# Substitutions in a nanobody against an XdhC Rossmann domain-containing protein

The target is an XdhC Rossmann domain-containing protein from a Gemmatimonadota bacterium.

Target sequence: MRTATAWDAGPLKTFEPLRADRPPGAAATLTRDGRFMEERLTLAPRVLVFGAGHVGAAIARAAAAAGFRVVVVDDRADYADASRFPDGIAVLAAEVEAALTRYPLTSTDAVVIATRGHRNDALILERVAPSAAGYVGLLGSRRKKIVVTKGLTTAGVPAKSLRRVRVPVGLAIGAVTPEEIAVSVVAELIAWRRRAS

Starting nanobody, numbered sequentially along the chain: QVQLVETGGGLVQPGGSLKLSCAASGSTLSMYSIGWYRQAPGKQRELVATMFLSGYTRSEDSVKGRFTISRDNAKNTVYLQMNSLKPEDTAVYYCNAFNILDGSKNYWGQGTQVTVSS

All structures and binding outcomes here are computed predictions rather than measurements.

## F52T + Y56N

What happens when F52T + Y56N replaces two aromatic residues in the nanobody's CDR2 with small polar ones? The calculation strongly disfavors this mutant. In the starting design, our first baseline, Phe52 rests against target Glu126, and Tyr56 against target Glu97 and Arg127. The mutant has no reliable placement, perhaps because rings can cover the carbon stems of these charged residues and short side chains cannot.

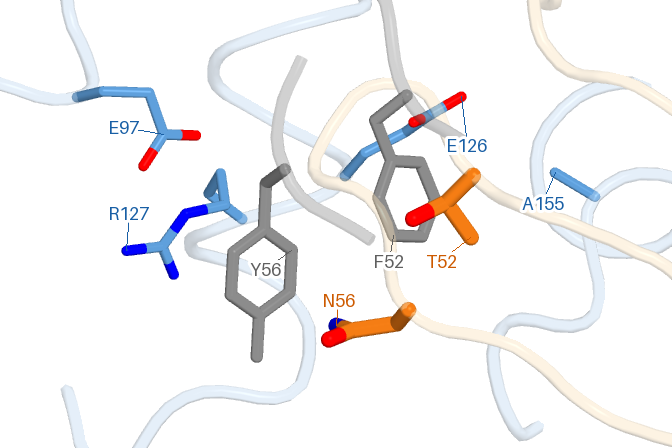
F52T + Y56N with target Glu97, Glu126, Arg127 and Ala155; old side chains are gray, new ones orange and target residues blue. The close-ups each come from a single predicted structure, whose polar contacts are dashed; the description keeps to bonds found in a majority of the models.

## G103I

How does G103I, which adds a branched side chain to CDR3, fare? It is disfavored by the calculation. Binder Gly103 only grazes target Val147, and with isoleucine the complex becomes uncertain. Lost flexibility could matter in this version of the loop, but the contacts offer no explanation.

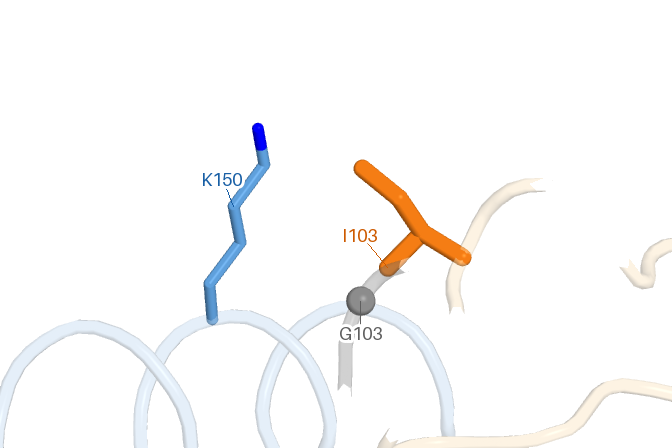
G103I with target Lys150.

## F98L + N99D

What about F98L + N99D, a smaller hydrophobic residue beside a new negative charge in CDR3? The calculation favors the pair, which becomes the baseline. Binder Leu98 keeps phenylalanine's contacts with target Thr154 and Ala155. Where Asn99 hydrogen-bonded to target His118, Asp99 forms a salt bridge with target Arg119.

The rest of the interface shifts too. Binder Met31 gains a backbone hydrogen bond to target Arg119, and Thr50 and Phe52 engage target Ala155. Meanwhile, binder Ser33 loses its hydrogen bond to target Glu126, and Leu53 and Ser54 give up some packing. Charge pairing is a plausible benefit, though neither substitution is tested alone.

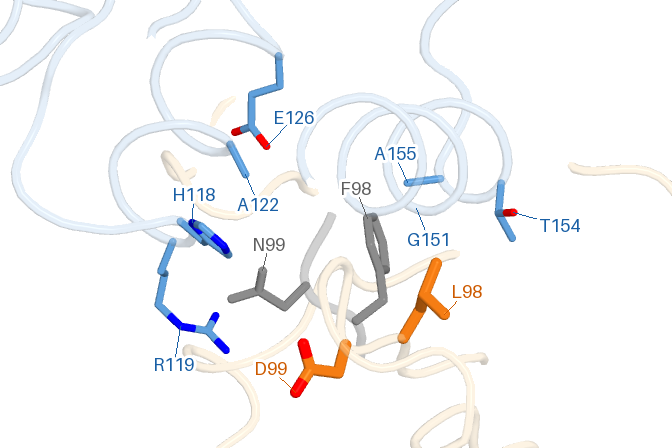
F98L + N99D with target His118, Arg119, Thr154 and Ala155.

## F52W + L98Y

Is there room for F52W + L98Y, which enlarges a residue in both CDR2 and CDR3? This mutant is heavily disfavored. In the baseline, binder Phe52 touches target Glu126, Ala155 and Val157, while Leu98 also leans on Ala155. The mutant cannot be placed with confidence, and crowding around that shared alanine is one possible cause.

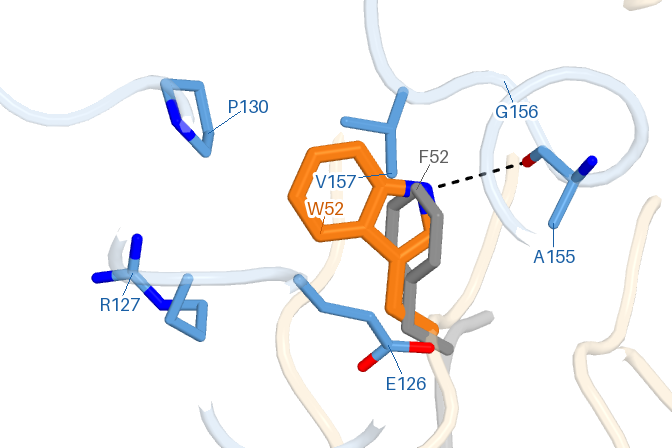
F52W with target Glu126, Ala155 and Val157.

## Y56W + L101N

Where does Y56W + L101N lead, with a larger ring in CDR2 and an amide in CDR3? The calculation disfavors it. Binder Trp56 keeps tyrosine's contact with target Arg127 and adds Glu126 and Pro130, while binder Thr50 and Arg58 also gain packing. However, Asn101 touches only target His118, whereas leucine also reached Arg119. That arginine loses its bonds to binder Met31 and Asp99 as well, which may outweigh the gains.

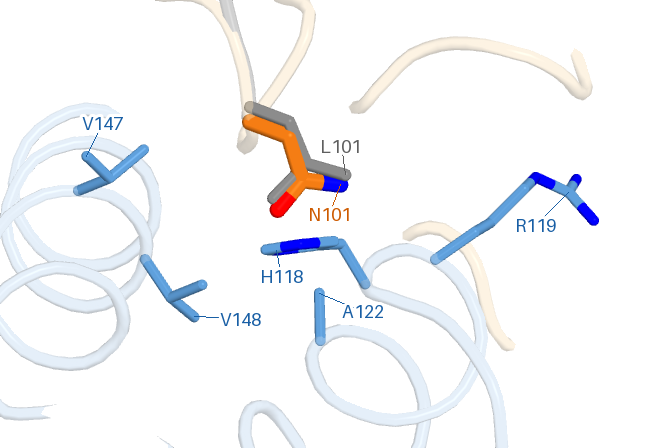
L101N with target His118, Arg119 and Val147.

## F52N

What does F52N do on its own in CDR2? It is strongly disfavored by the calculation. Binder Phe52 spans target Glu126, Ala155 and Val157, and with asparagine no dependable binding arrangement emerges. This single substitution shows that the position matters, probably because a short amide cannot replace the ring's broad nonpolar surface.

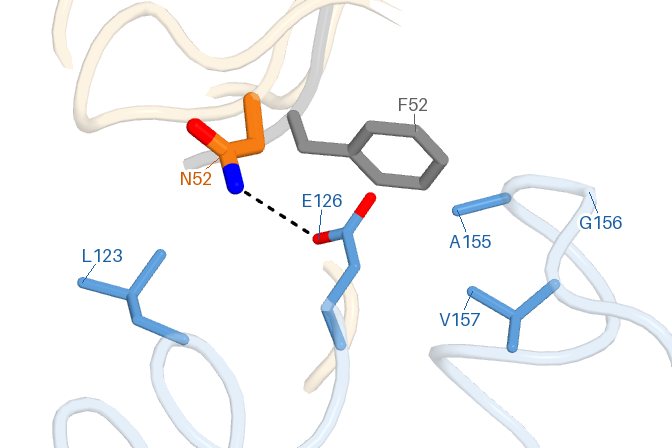
F52N with target Glu126, Ala155 and Val157.

## L98P + D99N

How does CDR3 respond to L98P + D99N? The calculation disfavors the pair by a wide margin. Binder Leu98 lay against target Thr154 and Ala155, and Asp99 paired with target Arg119, but the mutant's position is unresolved. Since the starting design accommodates Asn99, proline's constraint on the backbone is a reasonable suspect, possibly compounded by the lost charge.

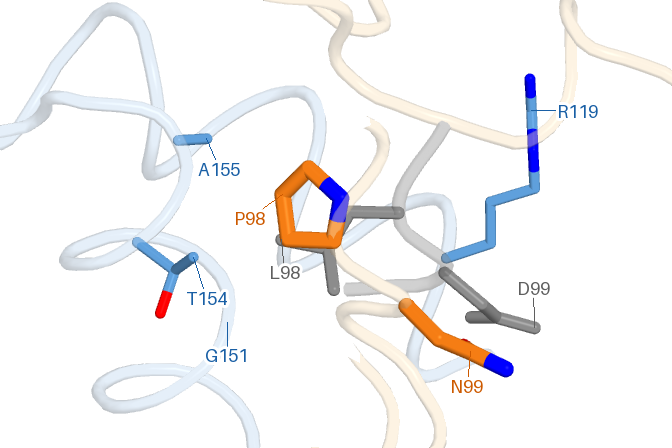
L98P + D99N with target Arg119, Thr154 and Ala155.

## L53W

What follows when L53W puts the largest side chain at this CDR2 position? The mutant is sharply disfavored. Binder Leu53 makes a backbone hydrogen bond to target Glu126, while the tryptophan version finds no convincing fit. A rigid double ring may keep the loop from approaching that target helix.

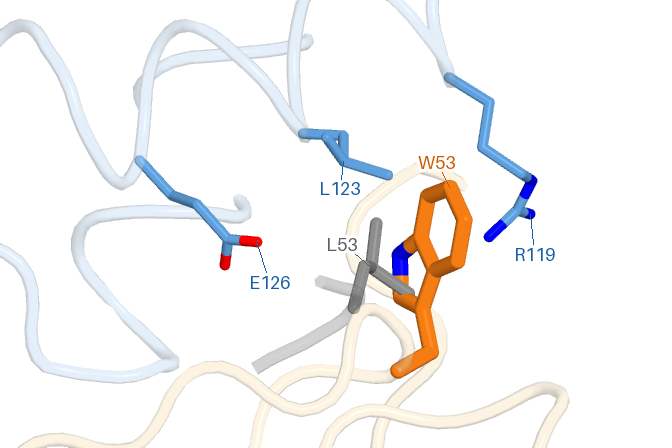
L53W with target Arg119, Leu123 and Glu126.

## D99I + L101V

What is the effect of D99I + L101V, two branched hydrophobic residues in CDR3? The calculation disfavors this combination. Binder Asp99 and Leu101 both engage target Arg119, and Leu101 also meets His118. The mutant's placement is uncertain, but isoleucine cannot form a salt bridge and valine has less reach, so either could weaken the predicted hold.

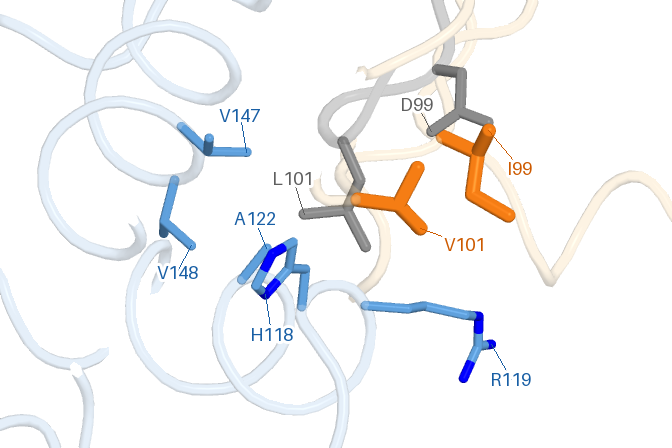
D99I + L101V with target His118 and Arg119.

## L53I

Does L53I, which only moves a side-chain branch in CDR2, make a difference? The calculation is essentially indifferent, so the baseline stays. Binder Ile53 touches target Leu123 but lacks leucine's backbone hydrogen bond to target Glu126. Binder Arg58 gains contact with target Pro158, while Met31 loses its bond to target Arg119. Gains and losses appear to cancel.

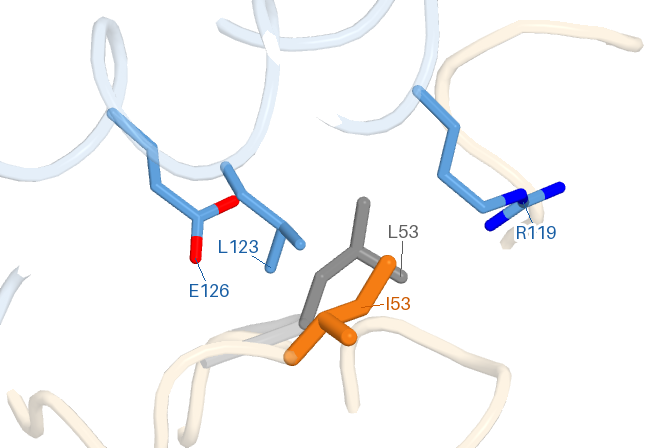
L53I with target Arg119, Leu123 and Glu126.

## S33R + F52N

What if S33R + F52N combines a long, charged CDR1 residue with the CDR2 asparagine? This mutant is strongly disfavored. Binder Ser33 only brushed target Ala155, whereas Phe52 covered it along with Glu126 and Val157. No trustworthy complex forms in the model. F52N alone does much the same, so we learn little about arginine beyond its failure to compensate.

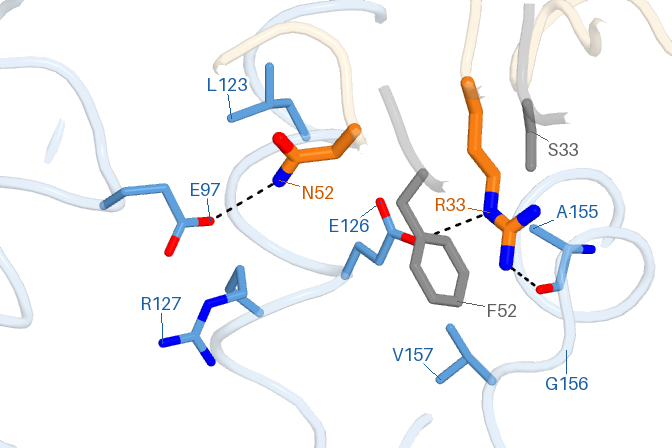
S33R + F52N with target Glu126, Ala155 and Val157.

## I100V

How much does one carbon matter when I100V trims CDR3? The mutant is neither favored nor disfavored, and isoleucine is retained. Binder Val100 sits against target Gly151 and Leu152 just as Ile100 does, and binder Met31 adds contact with target Arg119. Either nonpolar side chain seems able to cover this patch.

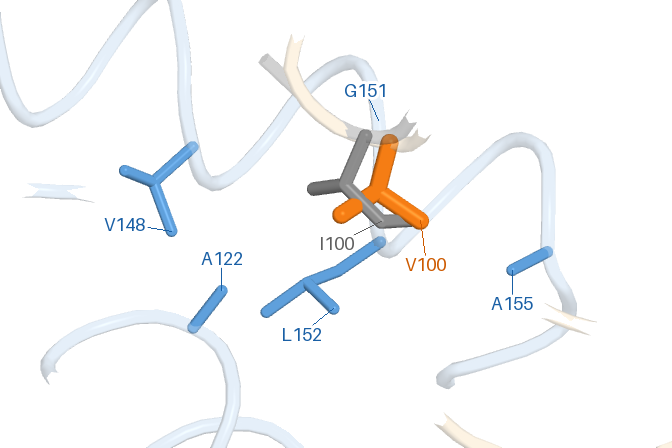
I100V with target Gly151, Leu152 and Ala155.

## L53M

And L53M, with an unbranched side chain in CDR2? It is favored by the calculation and becomes the baseline. Binder Met53 reaches target Leu123 while keeping the backbone hydrogen bond to target Glu126, and binder Arg58 gains contact with target Pro158. Leucine offered the bond and isoleucine the packing. Methionine's flexibility may allow both, in a space that seems unsuited to tryptophan.

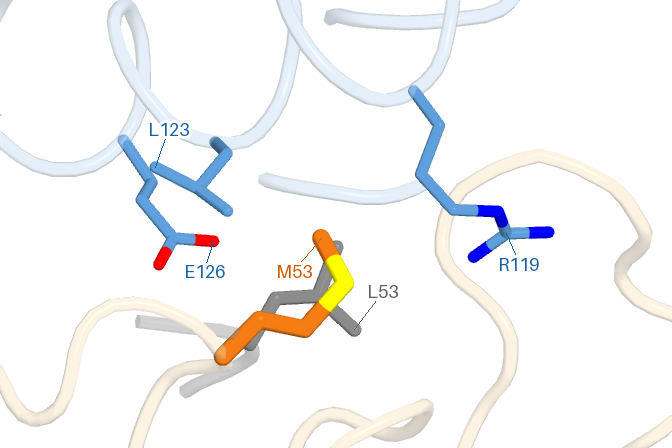
L53M with target Arg119, Leu123 and Glu126.

## L101I + G103I

What comes of placing two isoleucines in CDR3 with L101I + G103I? The calculation favors this mutant, and both substitutions are carried forward. Binder Ile101 keeps leucine's contacts with target His118 and Arg119 and adds Val147. Where Gly103 had no consistent partner, Ile103 lies against target Lys150, presumably along its carbon stem. Binder Met53 also picks up target Ala122.

Recall that G103I alone is disfavored in the starting design. Its effect may depend on the surrounding residues, or L101I may supply the benefit.

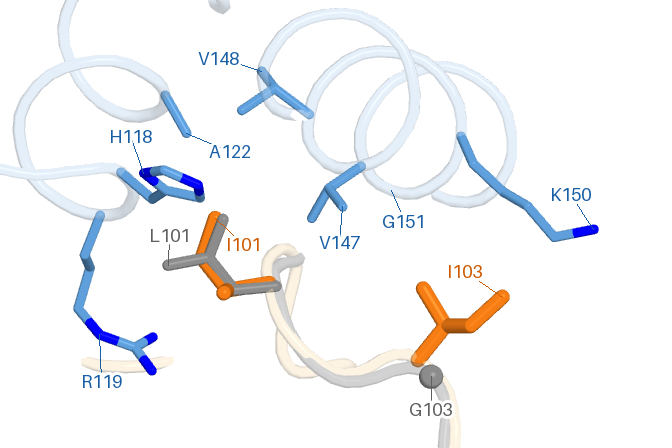
L101I + G103I with target His118, Arg119, Val147 and Lys150.

## T50S + I101V

What results when T50S + I101V removes a methyl group from both CDR2 and CDR3? The pair is heavily disfavored. Binder Ser50 preserves threonine's hydrogen bond to the backbone of target Ala155. Val101 still touches target His118 and Arg119 but loses Val147. Looser packing may contribute, though so small a change in contacts does not explain so large an effect.

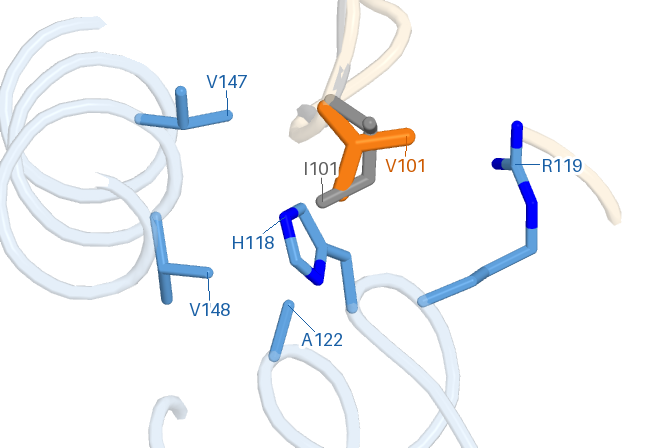
I101V with target His118, Arg119 and Val147.

## R58K + I100D

How does R58K + I100D fare, swapping one positive residue for another in CDR2 and adding an acid to CDR3? The calculation strongly disfavors it. Binder Arg58 hydrogen-bonds to the backbone of target Gly156 and touches Pro158, while Ile100 covers target Gly151 and Leu152. The mutant lacks a well-defined binding mode. Burying aspartate on a nonpolar patch is probably costly, and lysine may not reproduce arginine's geometry.

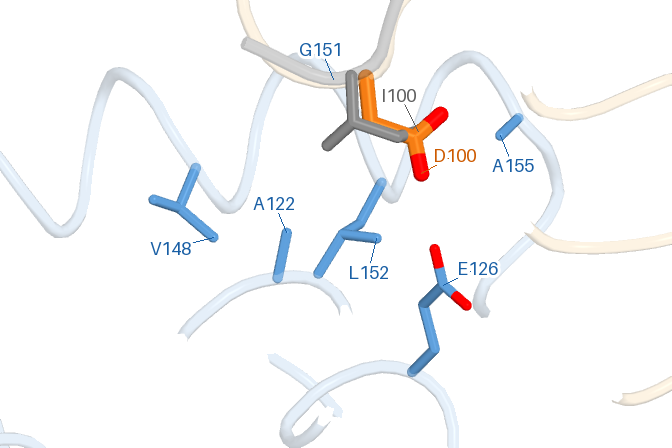
I100D with target Glu126, Gly151 and Leu152.

## S33A

What changes when S33A removes a hydroxyl from CDR1? The calculation favors the mutant, making it the baseline. Binder Ala33, like serine, makes only glancing contact with target Ala155, so the contacts do not explain the gain. One possibility is that the hydroxyl, no longer bonded to target Glu126, was unhelpful in partly buried surroundings.

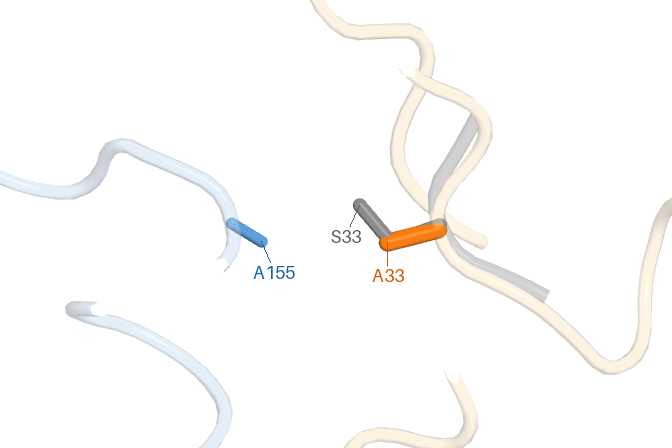
S33A with target Ala155.

## Y56K + I100E

What about Y56K + I100E, with a positive charge in CDR2 and a negative one in CDR3? This mutant is disfavored by a large margin. Binder Tyr56 rested on target Arg127 and Pro130, and Ile100 on target Gly151 and Leu152, but the mutant cannot be positioned reliably. Lysine could be repelled by the arginine, and glutamate would bring charge to a nonpolar patch. Either may be responsible.

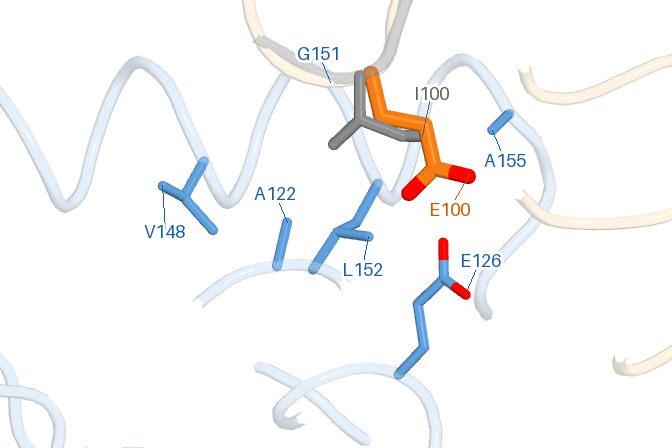
I100E with target Glu126, Gly151 and Leu152.

## What the predictions favor

The best design carries S33A + L53M + F98L + N99D + L101I + G103I. The calculation favors it strongly over the start and models its interface with confidence.

Final nanobody: QVQLVETGGGLVQPGGSLKLSCAASGSTLSMYAIGWYRQAPGKQRELVATMFMSGYTRSEDSVKGRFTISRDNAKNTVYLQMNSLKPEDTAVYYCNALDIIDISKNYWGQGTQVTVSS

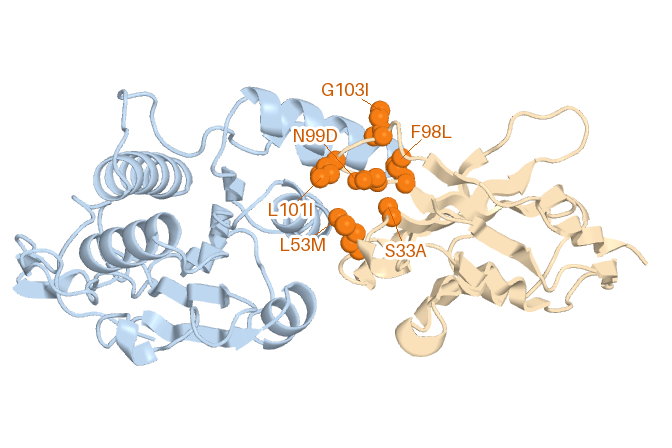
The whole final complex, with the target pale blue, the binder pale orange and side chains that differ from the start as orange spheres.

In CDR2, the predictions favor phenylalanine at binder position 52, spanning target Glu126, Ala155 and Val157, and flexible methionine at 53, against target Ala122, Leu123 and Glu126. Binder Tyr56 covers target Arg127 and Pro130. Hydrogen bonds join binder Ser54 to target Glu126, and binder Thr50 and Arg58 to the target backbone at Ala155 and Gly156.

In CDR3, they favor one acid among aliphatic side chains. Binder Asp99 pairs with target Arg119, which also engages Met31 from CDR1. Binder Leu98 covers target Thr154 and Ala155, isoleucine or valine at 100 covers target Gly151 and Leu152, Ile101 meets target His118 and Arg119, and Ile103 meets target Lys150. Nearby in CDR1, alanine is preferred to serine at 33.

The clearest things to avoid are asparagine at binder position 52 and tryptophan at 53. Paired substitutions also argue, less directly, against other replacements at 52, proline or tyrosine at 98, acids at 100, and shorter side chains at 101.